Nanobody designs against a Thalassobaculum response regulator

The target is a response regulator receiver domain-containing protein from Thalassobaculum, possibly only one domain of it.

Target sequence: MTKICLVEDDPDLRENLAVVLGRADYDVRTASNGVHAIPMLLDWRPDMVVCDMLMPDGEGFEVLRSVQSTLPDTSFVMMSGAIGEVADVLEAARLLGADAILRKPFTPDELLETLARLRNQARTAVNVSAT

Starting nanobody, numbered sequentially along the chain like the target: EVQLVESGGGLVQAGGSLRLSCAASGSISGALLAGWYRQAPGKQRVVVASITSGLLTGYSNSVKGRFTISRDNAKNTVYLQMNSLKPEDTAVYYCWLFFSVESFYWGQGTQVTVSS

Predicted starting complex, target first:
Amino acid sequence: MTKICLVEDDPDLRENLAVVLGRADYDVRTASNGVHAIPMLLDWRPDMVVCDMLMPDGEGFEVLRSVQSTLPDTSFVMMSGAIGEVADVLEAARLLGADAILRKPFTPDELLETLARLRNQARTAVNVSAT
Amino acid sequence: EVQLVESGGGLVQAGGSLRLSCAASGSISGALLAGWYRQAPGKQRVVVASITSGLLTGYSNSVKGRFTISRDNAKNTVYLQMNSLKPEDTAVYYCWLFFSVESFYWGQGTQVTVSS
């Protein structure tokens, strides 16, 4: 069962997404902020992280940093708010190591399709880059 | 409200190095992201390097291993060390700071020209 850490400070969104992921047979643990997420990541070592970009004091990027430094096989999905954000910020998140960006608002199907794609890419990358 | 001034550009031979500086008129410590993009004549701009407030860095494949971004919050300055320069690196380089969707700032750019 694929393990997902969901990091989202909005309690209603966090609960709704956890239900969506649980119904899709993911093993889901949630955190409301980076302070709680980072120890969980280090201990539980999920296969994927779904994390809000615009948490206070840059916590979304701190979660990304922790994954990049300690969990090299973990896929990272950054959720971006429904804002007029500049393409440069999205490109920067990719360069910092986010494997996918989900722009809010997104549907449950868009979330699940993104996760399925990343799961397939990780399997394909292992098969191709094993030299 | 925050003004950014890039410096350190110029003409350099292929294989050479330049260090770009981006001086901010105010504190950069609250910036969630800082970065550099470049735009060559007739081309779309591309982000080449970024750095978070927590000093996580990211680079485009075209510059990875040759460029290093850093930030000095005490001096309110962002740097781009560019080594092993290639003619393909010829562009105007712009720094930017992102505090929020309402507080996103760019500089006026500095020209980098790499001769073969």
């Amino acid at each position: 069962m694929t393990k997902i850490c969901l990091v989202e400070d909005d309690p209603d969104l966090r609960e709704n997404l956890a239900v969506v992921l649980g119904r899709a047979d993911y093993d889901v643990r949630t955190a409301s902020n980076g302070v709680h997420a980072i120890p969980m990541l280090l201990d539980w070592r999920p296969d994927m992280v779904v994390c809000d970009m615009l948490m206070p004091d840059g916590e979304g990027f701190e979660v990304l940093r922790s994954v990049q430094s300690t969990l090299p096989d973990t896929s990272f999905v950054m959720m971006s708010g429904a804002i007029g954000e500049v393409a440069d910020v999205l490109e920067a998140a990719r360069l910092l190591g986010a494997d996918a960006i989900l722009r809010k608002p997104f549907t449950p199907d868009e979330l699940l399709e993104t996760l399925a794609r990343l799961r397939n890419q990780a399997r394909t990358a292992v098969n191709v880059s094993a030299t | 409200e925050v003004q950014l001034v890039e410096s350190g550009g110029g003409l350099v031979q292929a294989g050479g190095s330049l260090r770009l500086s981006c001086a901010a008129s105010g504190s950069i410590s609250g910036a969630l992201l800082a970065g550099w993009y470049r735009q060559a004549p007739g081309k779309q701009r591309v982000v080449v390097a970024s750095i978070t407030s927590g000093l996580l860095t990211g680079y485009s494949n075209s510059v990875k291993g040759r460029f290093t971004i850093s930030r000095d919050n005490a001096k309110n300055t962002v740097y781009l060390q560019m080594n092993s320069l290639k003619p393909e690196d010829t562009a105007v380089y712009y720094c930017w700071l992102f505090f929020s969707v309402e507080s996103f700032y760019w500089g006026q750019g500095t020209q980098v020209t790499v001769s073969s």

All structures and binding outcomes here are computed predictions, with no measurement behind them.

The first design makes the mutation L33Y in the starting nanobody. This variant is predicted to bind the target far worse. L33, in CDR1, rests against the helical target residue F61, whereas with tyrosine the nanobody has no reliable placement on the target. There are no new contacts to inspect, but a rigid ring ending in a hydroxyl may be too bulky or too polar for the space beside F61. The starting sequence remains the running best.

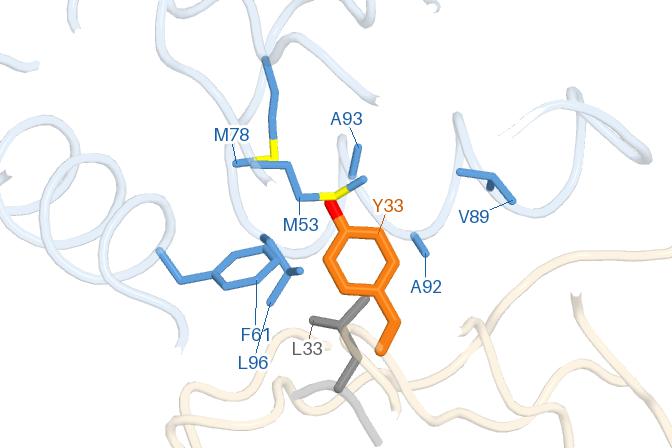
L33Y, with the old side chain in gray, the new one in orange and target residues, including F61, A92 and L96, in blue. Dashes in these pictures mark polar contacts in a single prediction; the discussion ignores those that don't recur across predictions.

Under L33M, predicted binding is essentially unaffected. Methionine keeps leucine's contact with target F61 and also reaches A92 and L96. Nearby, binder V47 comes to lie against target A92, and binder S50 forms a hydrogen bond to that residue's backbone. A flexible, nonpolar chain seems to suit this site, although the added contacts bring no clear benefit. L33 is kept.

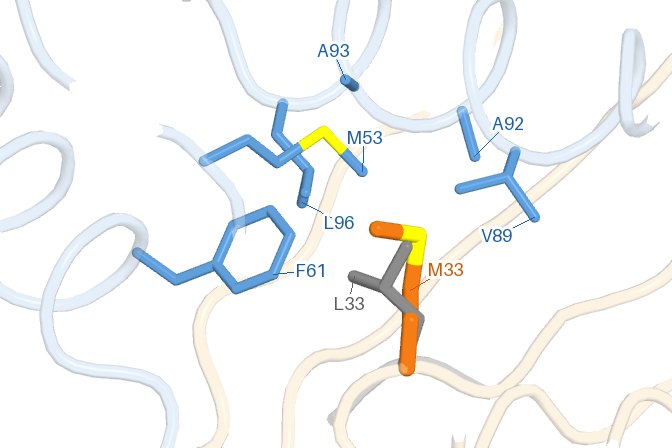
L33M beside target residues M53, F61, V89, A92 and L96.

As a result of G54Y/G58N, a large amount of predicted affinity is lost. Both glycines belong to the binder's CDR2, where G54 just grazes target E62 and R65, and G58 just grazes L95 and L96. The double mutant has no dependable docked position. Glycine allows close approach and backbone shapes that other residues find difficult, so either replacement could be disruptive, and this design cannot separate them. Both are dropped.

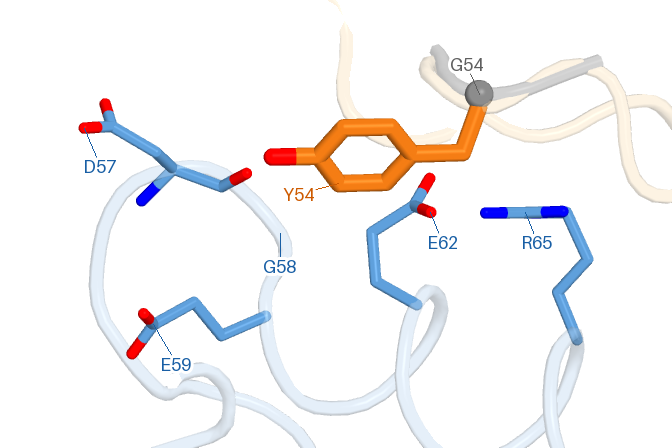
G54Y, with the variant laid onto the earlier design's pose, near target residues E59, E62 and R65.

Against the target, the L33Y/F104Y variant is predicted to perform far worse than the running best. The leucine contacts target F61, and binder F104, in CDR3, contacts V86 in a target loop. With both replaced by tyrosine, the model finds no convincing complex. Since L33Y does this on its own, the result says little about whether position 104 accepts a hydroxyl. Neither mutation is kept.

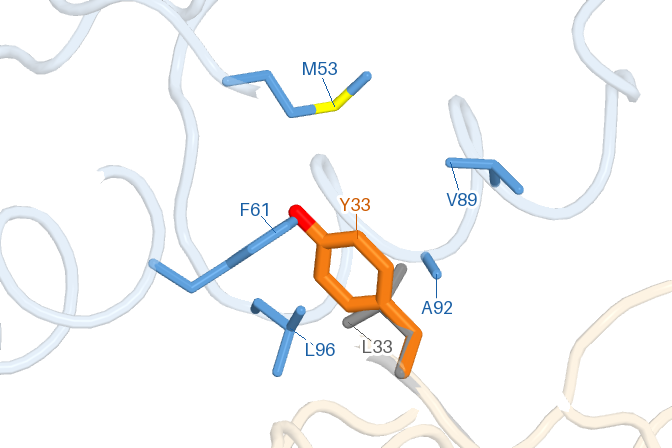
L33Y in the double mutant, laid onto the earlier design's pose, among target residues M53, F61, V89, A92 and L96.

The S50K variant is expected to bind the target much more weakly. Binder S50, in CDR2, sits against A92 on a target helix, and with lysine there the binding arrangement becomes uncertain. A long, charged side chain probably has neither room nor enough access to water against this nonpolar spot, even with target E91 next in the sequence. The running best is unchanged.

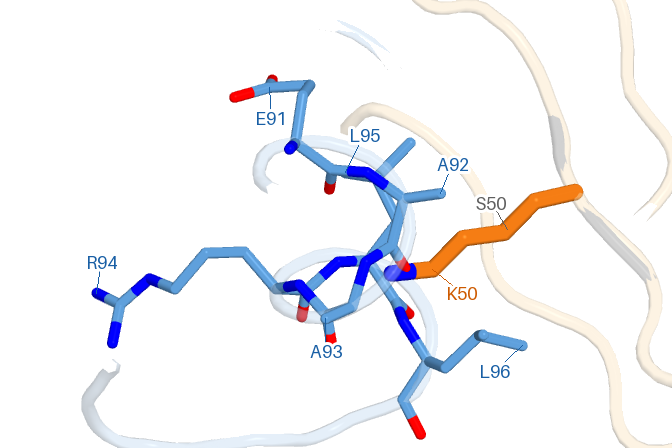
S50K, with the variant laid onto the earlier design's pose, facing target residues E91, A92, L95 and L96.

Under L56K/F104L, modelled binding is far worse. Binder L56, in CDR2, lies against target L64, R65 and L96, while F104 covers target V86. The variant yields no trustworthy complex. Lysine would bring a positive charge next to an arginine and two leucines, and leucine at 104 would offer less surface than the ring it replaces. Either could account for the loss, and both are discarded.

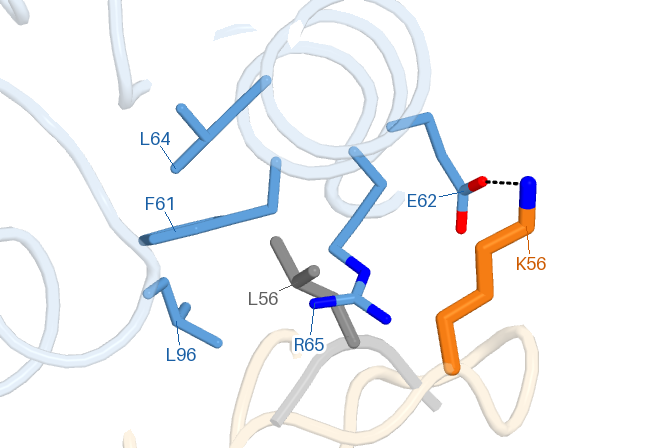
L56K with target residues F61, L64, R65 and L96.

As a result of S53R/F98Y, predicted affinity is gained. Binder S53, in CDR2, has no consistent contact with the target, but arginine reaches the loop residue D57 and hydrogen-bonds to its backbone. In CDR3, F98 touches target L54 and V89, and tyrosine retains only the V89 contact. A long, positive side chain is a plausible match for this acidic loop, but the mutations arrive together, so neither can be credited alone. Both are carried forward in the new running best.

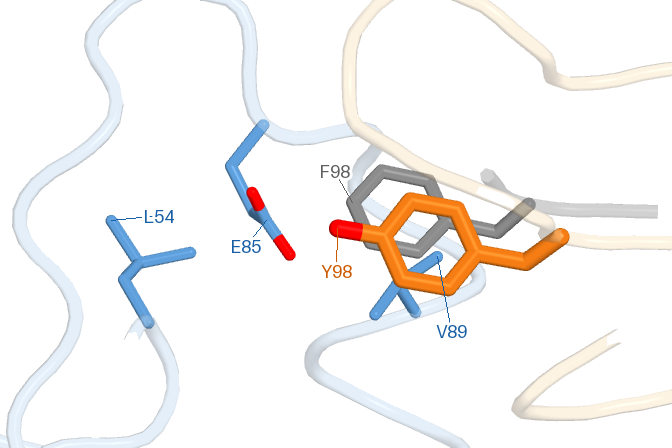
F98Y next to target residues L54, E85 and V89.

With L56F added, the nanobody is predicted to perform better than the running best. Phenylalanine preserves leucine's contacts with target L64, R65 and L96 and extends to Q68. The broader ring probably covers more of this helical surface, lying against the leucines and the nonpolar stretches of the arginine and glutamine side chains. L56F joins S53R/F98Y in the running best.

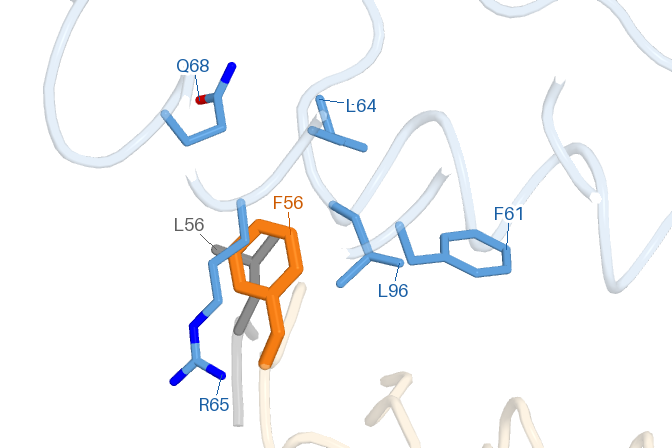
L56F against target residues L64, R65, Q68 and L96.

The G58S variant binds the target far worse, according to the prediction. Binder G58 makes only glancing contact with target L95 and L96, yet serine leaves the nanobody without a credible docking position. That so small an addition matters suggests either very little clearance or a backbone shape that needs glycine. It also makes G58N a plausible culprit in the earlier double mutant. G58 stays.

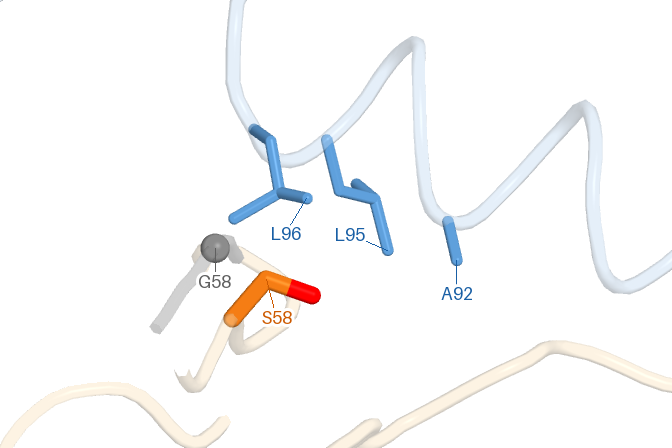
G58S opposite target residues A92, L95 and L96.

Under F56Y, computed binding is about the same. Tyrosine still lies against target R65, Q68 and L96, but it gives up the contact with L64 and adds a hydrogen bond to the backbone of L96. The polar gain may offset the lost packing, and either aromatic ring appears to fit. The running best keeps F56.

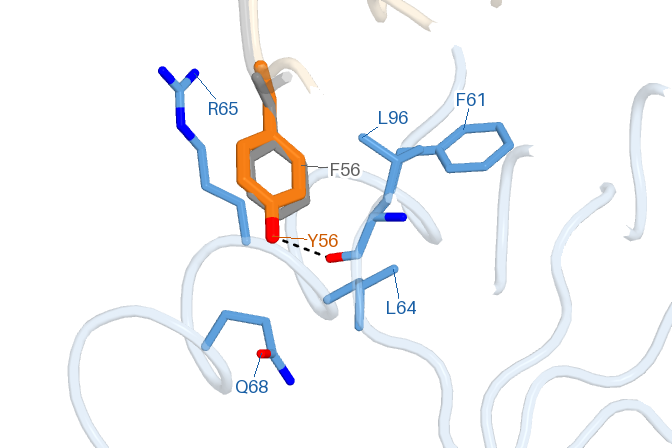
F56Y with target residues F61, L64, R65, Q68 and L96.

As a result of L33D, predicted affinity falls sharply. In the running best, binder L33 contacts target F61 and A92. Aspartate still touches F61 and forms a salt bridge with target R65, but it loses A92, and the nanobody docks in a different way. The likely explanation is that a charge is poorly accommodated in the original nonpolar site, and the salt bridge in the altered arrangement does not compensate. The mutation is dropped.

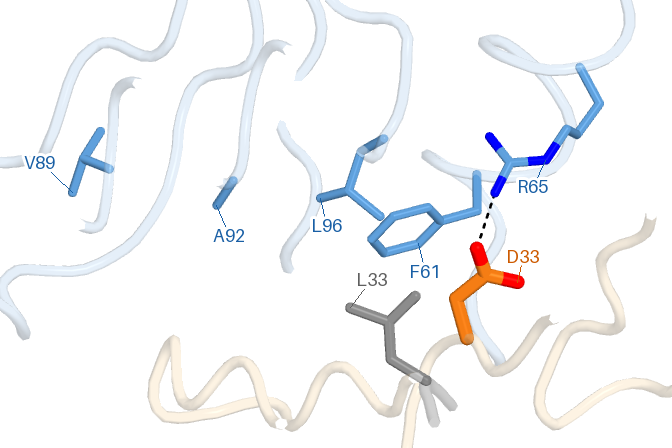
L33D near target residues F61, R65, A92 and L96.

The S50A variant is predicted to outperform the running best. Serine and alanine both sit against target A92, so the contacts alone do not explain the gain. Removing the hydroxyl may spare the cost of burying a polar group on a nonpolar surface. A preference for something small and nonpolar would also fit the result with lysine here. S50A is carried forward alongside S53R/L56F/F98Y.

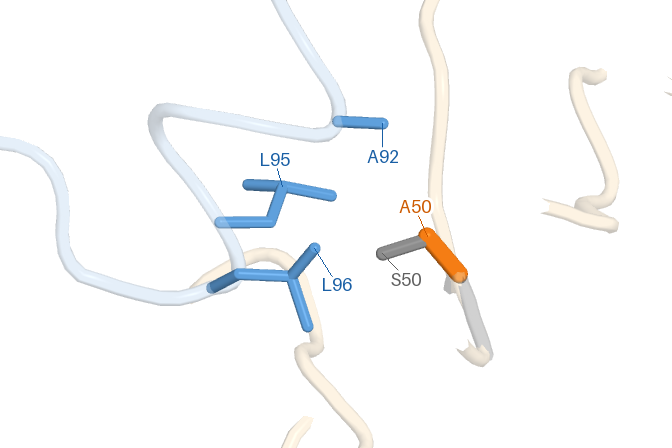
S50A facing target residues A92, L95 and L96.

The L55W/F56R variant is expected to bind the target far worse. Binder L55 only brushes target R65, and tryptophan finds no lasting contact. Arginine at 56 keeps Q68 but loses the ring's contacts with L64, R65 and L96. The effects spread: binder A50 leaves target A92, binder W96 leaves D88, and the backbone of binder G54 loses a hydrogen bond to R65 that the running best has. New contacts of binder L32 with target E59, V101 with L54 and F104 with E85 do not make up for this.

As with L56K, a positive charge near target R65 is a reasonable suspect, though in both cases a second mutation shares the possible blame. Neither L55W nor F56R is kept.

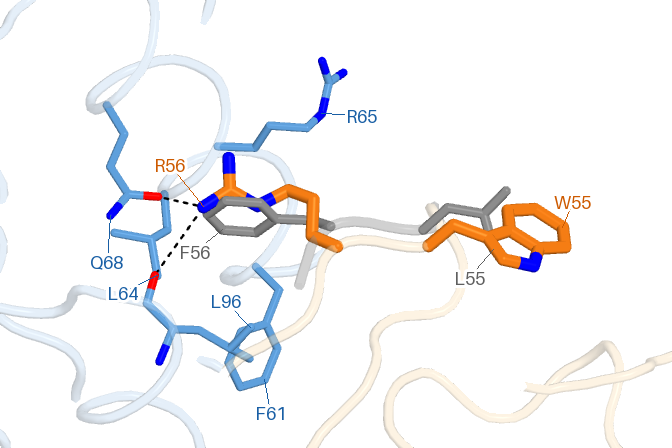
F56R and L55W with target residues F61, L64, R65, Q68 and L96.

Under G58I, predicted binding is much worse. Glycine's light touch on target L95 and L96 gives way to a complex that cannot be modelled with any certainty. Isoleucine would seem a good chemical match for two leucines, but it fares as poorly as polar serine. The constraint therefore seems to be space or backbone geometry more than polarity. Glycine is retained.

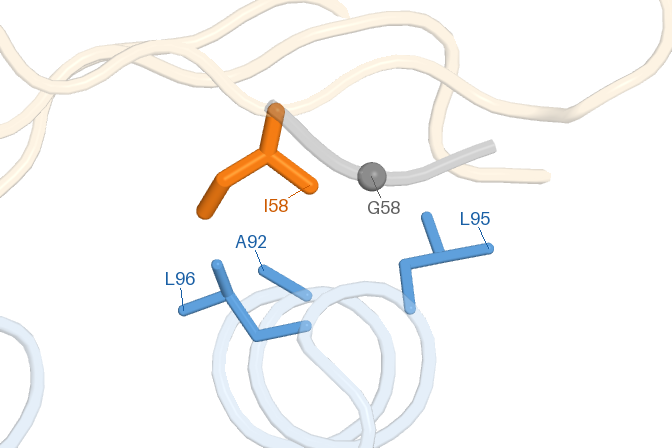
G58I opposite target residues A92, L95 and L96.

As a result of G54N, predicted affinity is neither clearly gained nor lost. Asparagine preserves the backbone hydrogen bond from binder position 54 to target R65, and it also lies against E62 and hydrogen-bonds to it. Such a bond may be worth little if it merely replaces bonds to water. This glycine is evidently more replaceable than binder G58, but the running best keeps it.

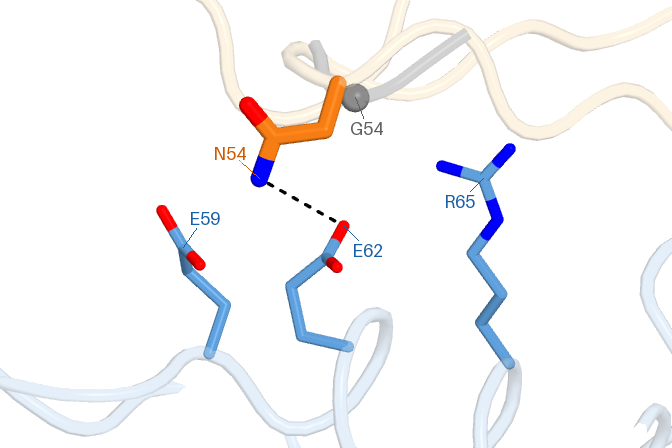
G54N beside target residues E59, E62 and R65.

Against the target, the T52V variant is predicted to perform worse than the running best. Binder T52, in CDR2, contacts target F61 and L96, while valine contacts only L96. The backbone hydrogen bond from binder G54 to target R65 also disappears. Since the two side chains are close in size and shape, threonine's hydroxyl may help hold the loop in position. T52 stays.

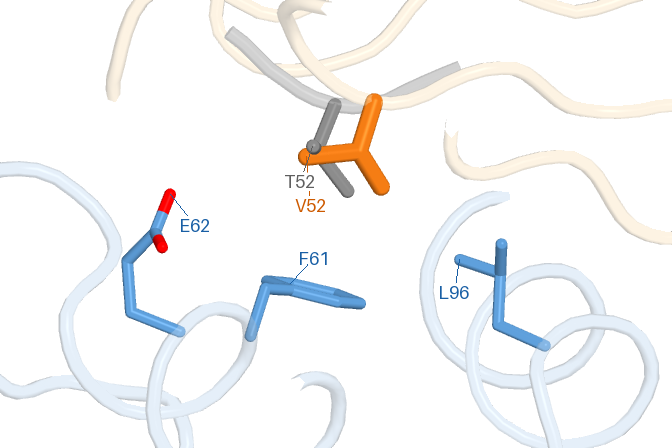
T52V with target residues F61, E62 and L96.

The best design overall is S50A/S53R/L56F/F98Y. It is predicted to bind far better than the starting nanobody, and its interface is modelled with confidence. In this model, binder R53 adds a salt bridge to its backbone hydrogen bond with target D57, and binder Y98 hydrogen-bonds to target E85.

Final sequence: EVQLVESGGGLVQAGGSLRLSCAASGSISGALLAGWYRQAPGKQRVVVAAITRGLFTGYSNSVKGRFTISRDNAKNTVYLQMNSLKPEDTAVYYCWLYFSVESFYWGQGTQVTVSS

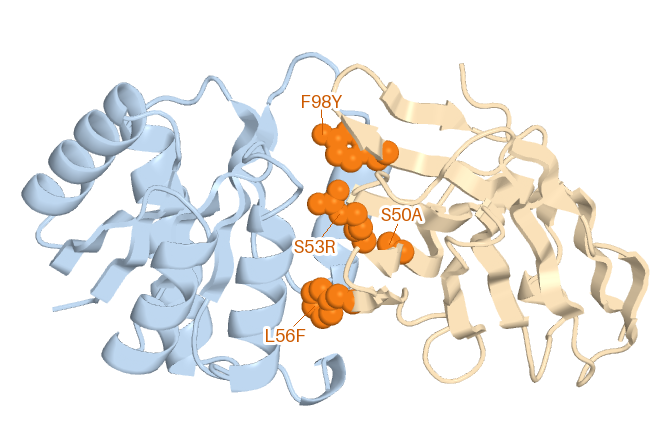
The whole final complex, with the target in pale blue, the binder in pale orange and the side chains that differ from the start as orange spheres.

For this target, the predictions favor close, largely nonpolar coverage of the helical surface around F61, L64, A92 and L96. On the binder, that means leucine or methionine at 33, alanine at 50 and phenylalanine or tyrosine at 56. Threonine is preferred to valine at 52, and position 58 is best left as glycine, while 54 accepts asparagine. Arginine at 53 and tyrosine at 98 are favored as a pair, facing the acidic target residues D57 and E85.

The modelled interface also rests on binder residues never varied alone. R45 forms a salt bridge with target D88, V47 lies against D88, E91 and L95, and W96 against D88 and A92. F104 covers target V86 and V89, and L32 meets the target loop at D57 and G58.

The predictions argue against tyrosine or aspartate at binder position 33, lysine at 50 and any of the tested side chains at 58. Less certainly, they disfavor a positive charge at 56. Extra contacts alone are no guarantee of better predicted binding, and the favored designs keep charged groups away from the nonpolar patch.